User: The target is a phosphopantetheine-binding protein from Alteromonadaceae, and the binder is an antibody Fv.

Target: MNNEQTLKTVITRLILEIAPEADIESLDPNEDFREELDLDSIDFMNLLEAVNLETGVTISESDYDQVNTLQSMIEYIESKK

Starting Fv: VH: QVQLQESGPGLVKPSETLSLTCTVSGFSVGLYVLHWVRQAPGKGLEWLGVINVLEDTNYNTPFTSRLTISVDTSKNQFSLKLSSVTAADTAVYYCARNEAMAIDHWGQGTLVTVSS VL: EIVLTQSPDFQSVTPKEKVTITCRASQSVGTSLHWYQQKPDQSPKLLIKHATTLLSGIPSRFSGSGSGTDFTLTINSLEAEDAATYYCQQLYQLLATFGQGTKLEIK

Predicted structure:
């Protein structure tokens, strides 16, 4: 499993841990998952903390609009490695 | 069923390397953050370090020069090596899995005694 | 480094009474504070994650509260089986720390 596949699996799991009702299977990876999955700001902050723990990448507040899709979050994390 | 089990020698001589393996089932080591924690007899829990899903490690400051944590995804195992041990390293060693931000599953623990 | 200081270190308690254990962090950890129970000769067990969320299978007499620097674990009606050592733990920037532990014994 390559890093992109690993990150997709990990991020998907983290979203479901934070929002168990999320319909992750219907999510388009290029659509805004906060809107599509109805995640509030607390959910999003918890996700970013979990991503930091799981990958070692800190997503700074100035970059939040660069990680609003599953695909863009994966690309962001890969760019910081 | 998520399970973790530590294995390795129960007795290690001073100045040698303590080497432990954690074998897991019910999940893939490559997809979770994994911890090593130890507990000296009669003492509290002491966090040793983590390895994340990209195999980056972070170690508790006193151990940075002696500790190595690694993963073997083909065997579904992760390991700890602690070099240059002394009697102060005598403890029960736990491997553990992190889910999101908390340690949700722990191994049974294995006692390692450092003695001549 | 974030230091977690628990209080008390030790408490001898009567069954059915309310027990309160505190954990104070040297700097804010938000709600990223977790509680573990360790019975004699056993591995630790996660009781409460994120300050207040009780894990499945944990009796409802356990509850957690707090945010920032001051956190509390409460056992509302102590049972004999609750005799154990309790630890708080945080994980900030991939560095974890545990509190020193609070040992509860039955009178």
């Amino acid at each position: 499993m390559n890093n992109e596949q690993t990150l997709k699996t990990v991020i998907t799991r983290l979203i479901l841990e934070i929002a168990p009702e999320a319909d992750i299977e219907s999510l388009d990876p290029n659509e805004d998952f906060r809107e599509e999955l109805d995640l509030d700001s607390i959910d999003f902050m918890n996700l970013l903390e979990a991503v930091n723990l799981e990958t070692g990448v800190t997503i700074s507040e100035s970059d939040y609009d660069q990680v609003n899709t599953l695909q863009s979050m994966i690309e962001y994390i890969e760019s910081k490695k | 069923q998520v399970q973790l089990q530590e294995s390795g020698p129960g007795l290690v001589k001073p100045s040698e390397t303590l080497s432990l393996t954690c074998t897991v089932s019910g999940f893939s080591v490559g997809l979770y953050v994994l911890h090593w924690v130890r507990q000296a007899p009669g003492k509290g829990l002491e966090w040793l370090g983590v390895i994340n899903v990209l195999e980056d490690t972070n170690y508790n400051t006193p151990f940075t020069s002696r500790l190595t944590i690694s993963v073997d995804t083909s065997k579904n195992q992760f390991s700890l090596k602690l070099s240059s041990v002394t009697a102060a390293d005598t403890a029960v060693y736990y491997c553990a899995r992190n889910e999101a931000m908390a340690i949700d599953h722990w191994g049974q623990g294995t006692l390692v005694t450092v003695s001549s | 480094e974030i230091v977690l200081t628990q209080s008390p270190d030790f408490q001898s308690v009567t069954p059915k009474e309310k027990v309160t254990i505190t954990c104070r962090a040297s700097q804010s950890v938000g709600t990223s504070l977790h509680w573990y129970q360790q019975k004699p000769d056993q591995s630790p067990k996660l009781l409460i994650k994120h300050a207040t969320t009780l894990l499945s299978g944990i009796p409802s007499r356990f509850s957690g509260s707090g945010s920032g620097t001051d956190f509390t674990l409460t056992i509302n009606s102590l049972e004999a089986e609750d005799a154990a050592t309790y630890y708080c733990q945080q994980l900030y920037q991939l560095l974890a720390t545990f509190g020193q532990g609070t040992k509860l014994e039955i009178k």

Where is the binding site?

Expert: It is a mostly helical surface, including target Thr6, Val10, Arg13 and Glu17 in one stretch, Leu53, Glu54 and Thr55 in another, and the terminal Lys81. Numbering is sequential along each chain, including VH and VL. Every structure and effect on binding here is computed, not measured. Each variant is built on and compared with the reference, the best design so far.

User: What does VH V33H do?

Expert: Predicted affinity decreases sharply. Valine rests against target Leu53 and Glu54, and histidine keeps both contacts while adding hydrogen bonds. However, VH Asn52 loses contact with target Glu54, and VH Glu99 loses its salt bridge to target Arg13. The larger ring may unsettle its neighbours.

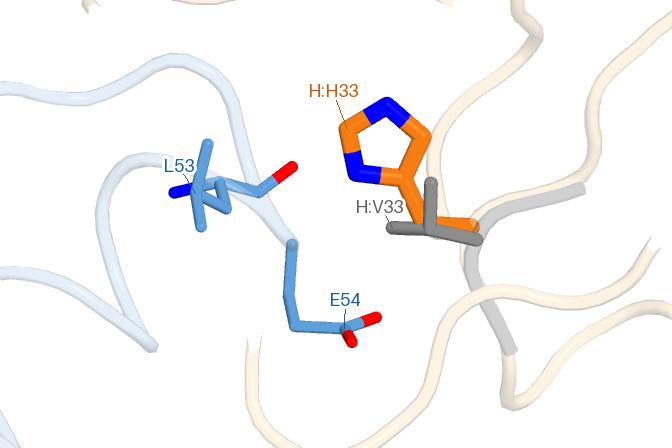
VH V33H, with the old side chain in gray, the new one in orange, and target Leu53 and Glu54 in blue. Dashes in these pictures mark polar contacts in a single prediction; the text counts only contacts that most of the models share.

User: And VH V53F?

Expert: It is expected to hurt. Valine touches target Val10 and Glu54 and shares a backbone-to-backbone hydrogen bond with the latter. Phenylalanine also reaches target Thr6, Leu7 and Thr55, but that bond disappears and VH Asn52 switches partners. Its bulk probably displaces CDR-H2.

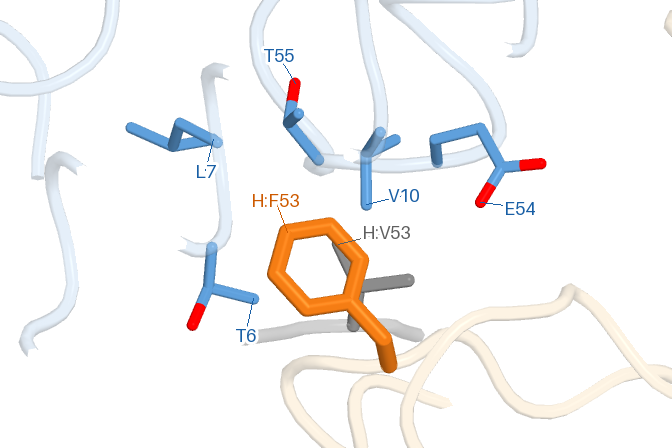
VH V53F beside target Thr6, Leu7, Val10, Glu54 and Thr55.

User: What about VH L54D + N98R?

Expert: That is a large predicted loss. In the reference, VH Leu54 lies against target Leu7, Thr55 and Lys81, while VH Asn98 grazes target Leu53. The variant cannot be placed reliably, so its contacts are unknown. Charges near these leucines may be costly, but neither replacement can be singled out.

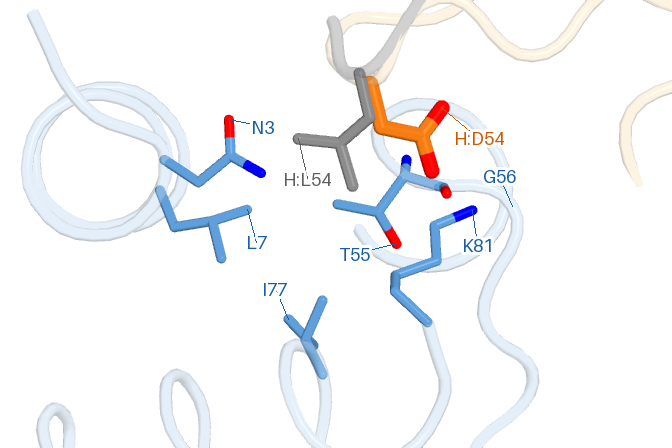
VH L54D, overlaid on the reference pose, near target Leu7, Thr55 and Lys81.

User: How does VH L54E + E99Y fare?

Expert: Predicted affinity is about unchanged, so the reference stays. VH Glu54 gives up leucine's contact with target Leu7 but forms a salt bridge to target Lys81. VH Tyr99 loses the bridge to target Arg13 but removes a negative charge beside target Glu17. These trades may cancel.

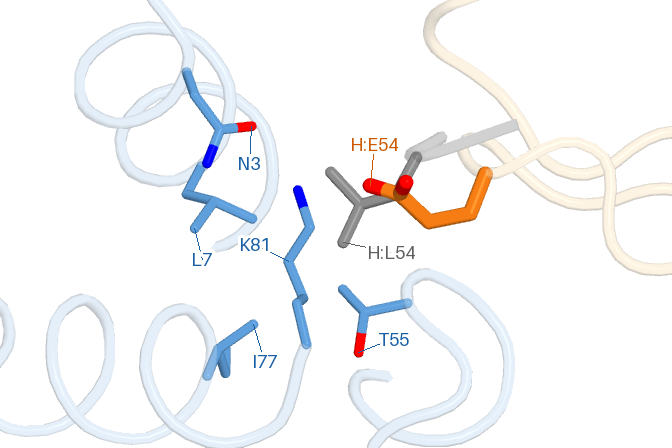
VH L54E with target Leu7, Thr55 and Lys81.

User: What happens with VH M101L?

Expert: No real change in binding is expected. Methionine in CDR-H3 covers target Glu49 and Leu53, and leucine covers both plus Ala50. Either hydrophobic side chain seems adequate, and methionine stays.

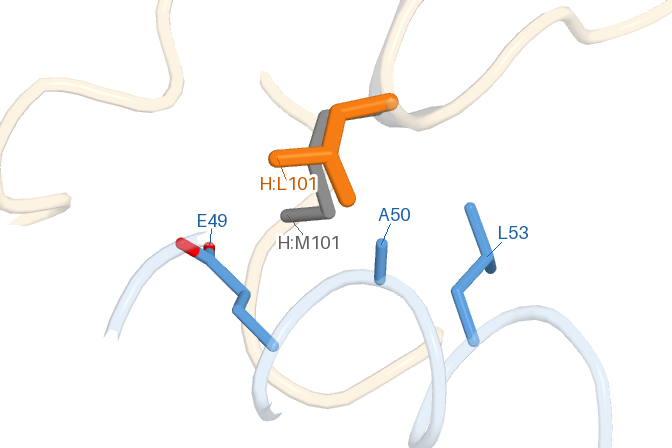
VH M101L next to target Glu49, Ala50 and Leu53.

User: And VH L31E?

Expert: Predicted affinity decreases. This CDR-H1 leucine spans target Thr6 and Thr9, while its backbone hydrogen-bonds to target Arg13. Glutamate keeps all but the Thr6 contact. A charged group is probably a poorer partner for threonine's methyl group.

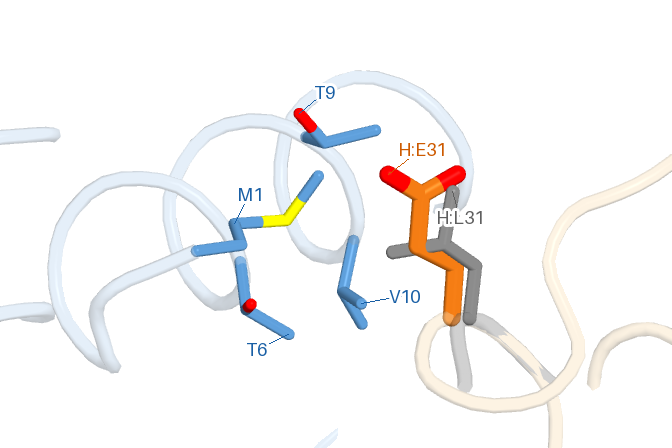
VH L31E near target Met1, Thr6, Thr9 and Val10.

User: What does VL L94F do?

Expert: It is predicted to be neutral and is not kept. Both side chains lean on target Leu53 from CDR-L3, and the larger ring finds no additional partner.

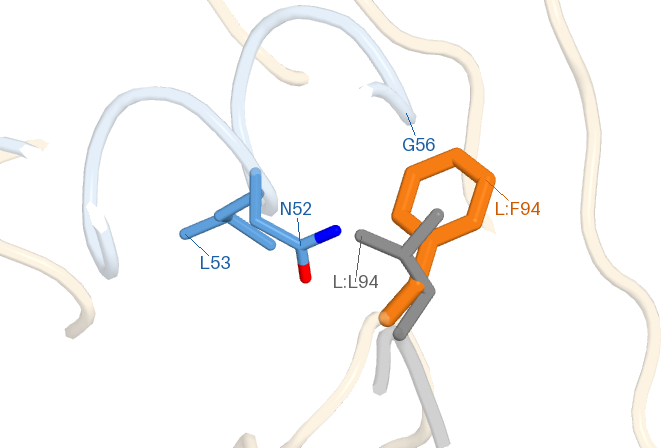
VL L94F with target Asn52, Leu53 and Gly56.

User: What about VH L34H?

Expert: It is expected to help, and this variant becomes the reference. Neither side chain holds a steady contact with the target, and VH Glu99 loses its salt bridge to target Arg13, so the contacts do not explain the gain. An indirect effect on the shape of CDR-H1 is possible.

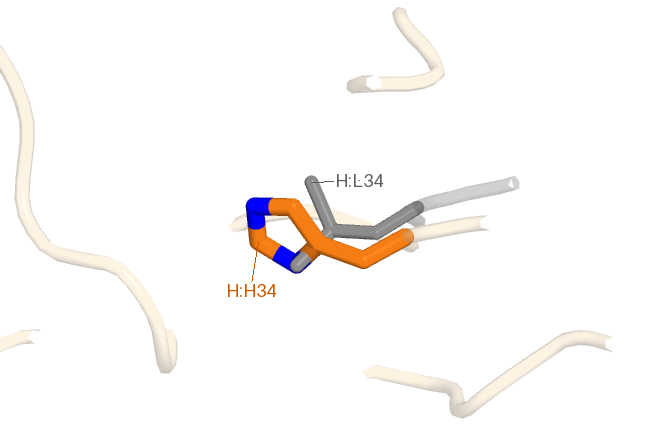
VH L34H, with no target residue near enough to draw.

User: How does VH N52P + D56Y compare?

Expert: Predicted affinity decreases steeply. Proline still touches target Thr55 but loses asparagine's hydrogen bond to that backbone and its contact with target Glu54. Tyrosine settles on target Gly56, giving up aspartate's salt bridge to target Lys81. Removing these polar links from CDR-H2 plausibly explains the result, though their shares cannot be separated.

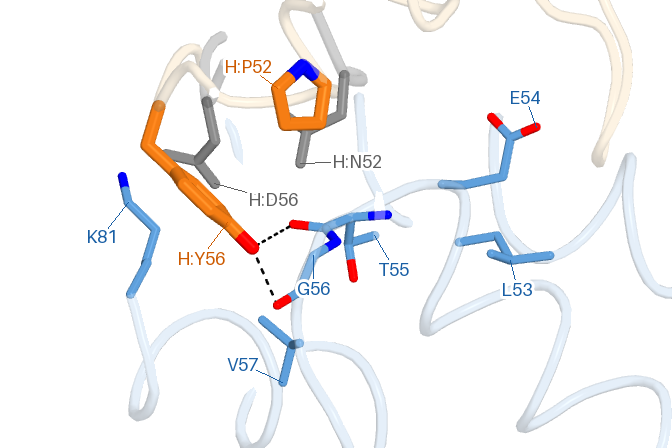
VH N52P + D56Y beside target Glu54, Thr55, Gly56 and Lys81.

User: And VH V53T + VL L91H?

Expert: The pair is expected to hurt badly. Threonine keeps valine's contact with target Val10 and its backbone bond to target Glu54, but trades packing against that glutamate for another hydrogen bond. Histidine, like the leucine before it, touches target Leu53. Both put polar groups against hydrophobic residues, so either or both could be responsible.

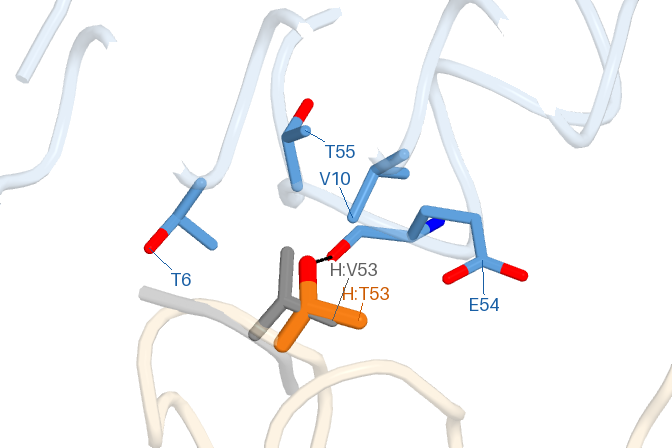
VH V53T with target Thr6, Val10, Glu54 and Thr55.

User: What happens with VH A100G + VL L95P?

Expert: Predicted affinity increases, and both replacements join the reference. Alanine brushes target Arg13, Leu14, Glu17, Leu53 and Glu54, whereas glycine only skims Glu17. VL position 95 has no stable target contact either way, and VL Leu94 loses its contact with target Leu53. The contacts offer no clear explanation; glycine's flexibility or proline's rigidity might favor a better loop shape.

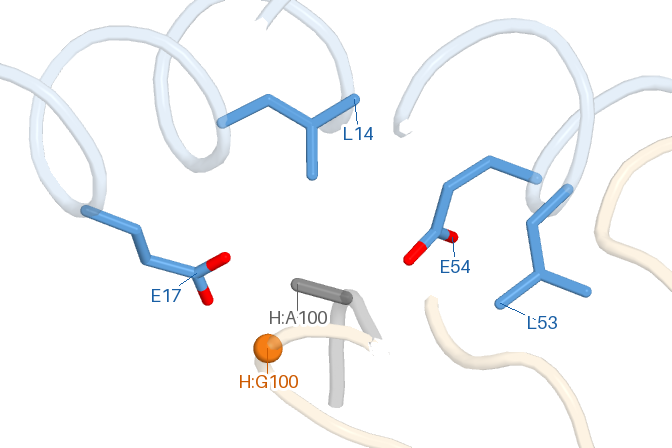
VH A100G near target Leu14, Glu17, Leu53 and Glu54.

User: What about VH L31I + N52H?

Expert: Predicted binding stays about level, so neither is kept. Isoleucine retains leucine's contacts with target Thr9 and Arg13 but misses Thr6. Histidine hydrogen-bonds to the backbone of target Leu53 and Gly56, where asparagine bonded to Thr55. The new bonds may offset what is lost.

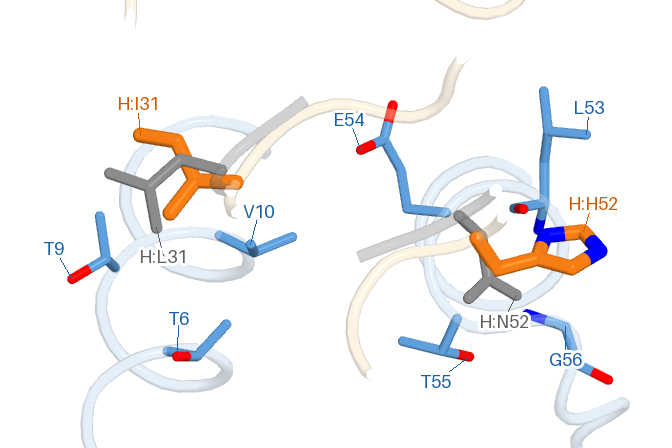
VH L31I + N52H with target Thr6, Thr9, Leu53, Thr55 and Gly56.

User: And VH N98L?

Expert: This is a predicted gain, and the variant becomes the reference. Asparagine hardly reaches target Leu53, whereas leucine sits against it, although VH Val33 loses its own contact there. Covering a target leucine with a hydrophobic side chain instead of a polar amide is the likely benefit.

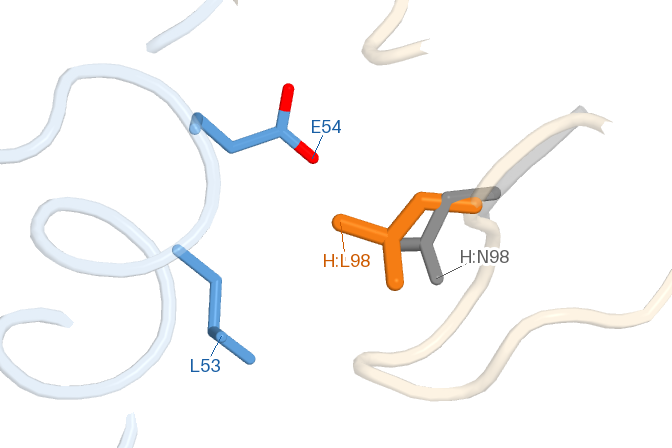
VH N98L beside target Leu53 and Glu54.

User: How does VH Y32P + L98W fare?

Expert: A large loss is predicted. In the reference, VH Tyr32 lies against target Arg13 and VH Leu98 against target Leu53. The variant has no trustworthy modelled arrangement. Proline might distort CDR-H1, or tryptophan might be too large, but there are no contacts to decide between them.

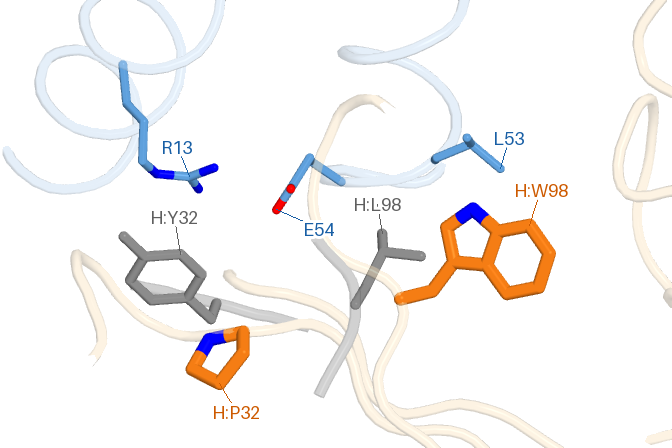
VH Y32P + L98W with target Arg13, Leu53 and Glu54.

User: What does VH V53H do?

Expert: It is expected to hurt greatly. Histidine still meets target Val10 and Glu54, but loses valine's contact with Thr55. A side-chain hydrogen bond replaces the backbone-to-backbone one with target Glu54, and VH Leu31 loses target Thr6. As with phenylalanine, a ring seems to prevent the backbones from pairing.

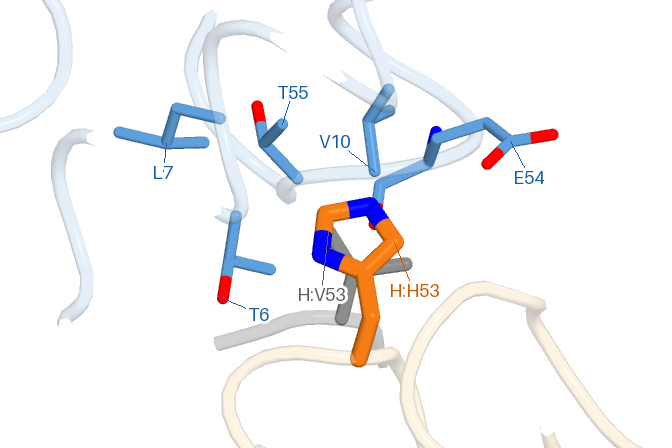
VH V53H near target Thr6, Leu7, Val10, Glu54 and Thr55.

User: And VH L31T?

Expert: Predicted affinity decreases. Threonine keeps target Thr9 and the backbone bond to Arg13 but misses Thr6, while VH Val53 and VH Leu54 stop packing against target Glu54 and Asn3, respectively. Leucine's reach appears useful, although isoleucine lacks it without a net cost when paired with VH N52H.

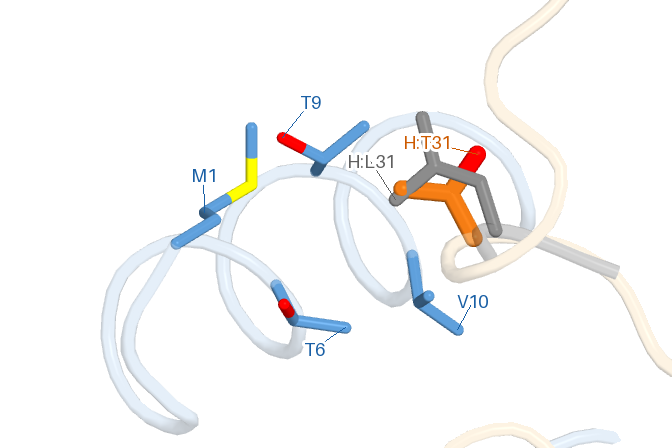
VH L31T beside target Met1, Thr6, Thr9 and Val10.

User: Which design is best overall?

Expert: The one carrying VH L34H + N98L + A100G and VL L95P, a large predicted gain over the start with a confidently modelled interface.

Final Fv: VH: QVQLQESGPGLVKPSETLSLTCTVSGFSVGLYVHHWVRQAPGKGLEWLGVINVLEDTNYNTPFTSRLTISVDTSKNQFSLKLSSVTAADTAVYYCARLEGMAIDHWGQGTLVTVSS VL: EIVLTQSPDFQSVTPKEKVTITCRASQSVGTSLHWYQQKPDQSPKLLIKHATTLLSGIPSRFSGSGSGTDFTLTINSLEAEDAATYYCQQLYQLPATFGQGTKLEIK

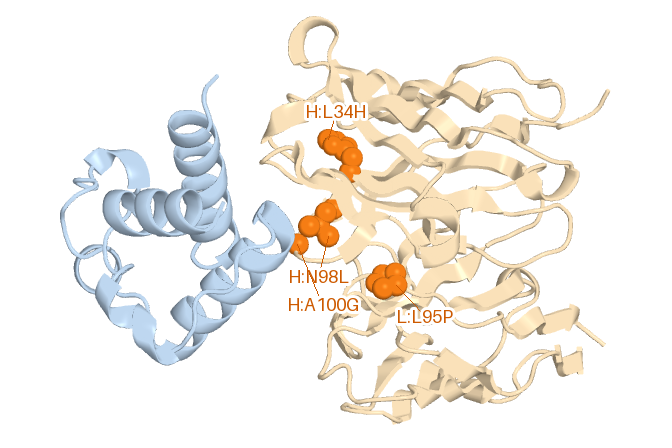
The whole final complex, with the target pale blue, the binder pale orange, and side chains that differ from the start as orange spheres.

User: What does this target want from a binder?

Expert: The predictions favor moderately sized hydrophobic side chains on its helices: VH Leu31 against target Thr6 and Thr9, VH Leu98 against target Leu53, and methionine or leucine at VH position 101. VH Tyr32 covers target Arg13.

In CDR-H2, they favor the small, nonpolar VH Val53, which touches target Val10 while pairing backbones with target Glu54. Around it, VH Asn52 donates a hydrogen bond to the target backbone, VH Leu54 meets target Leu7, and acidic VH Asp56 pairs with target Lys81. VH His34 and the combination of VH Gly100 with VL Pro95 are also favored, perhaps for loop shape.

They disfavor rings at VH position 53, histidine at VH 33, and glutamate or threonine at VH 31. Paired replacements also suggest, less certainly, avoiding arginine or tryptophan at VH 98 and proline at VH 32 or 52. Extra contacts are not expected to help when they disrupt the existing fit.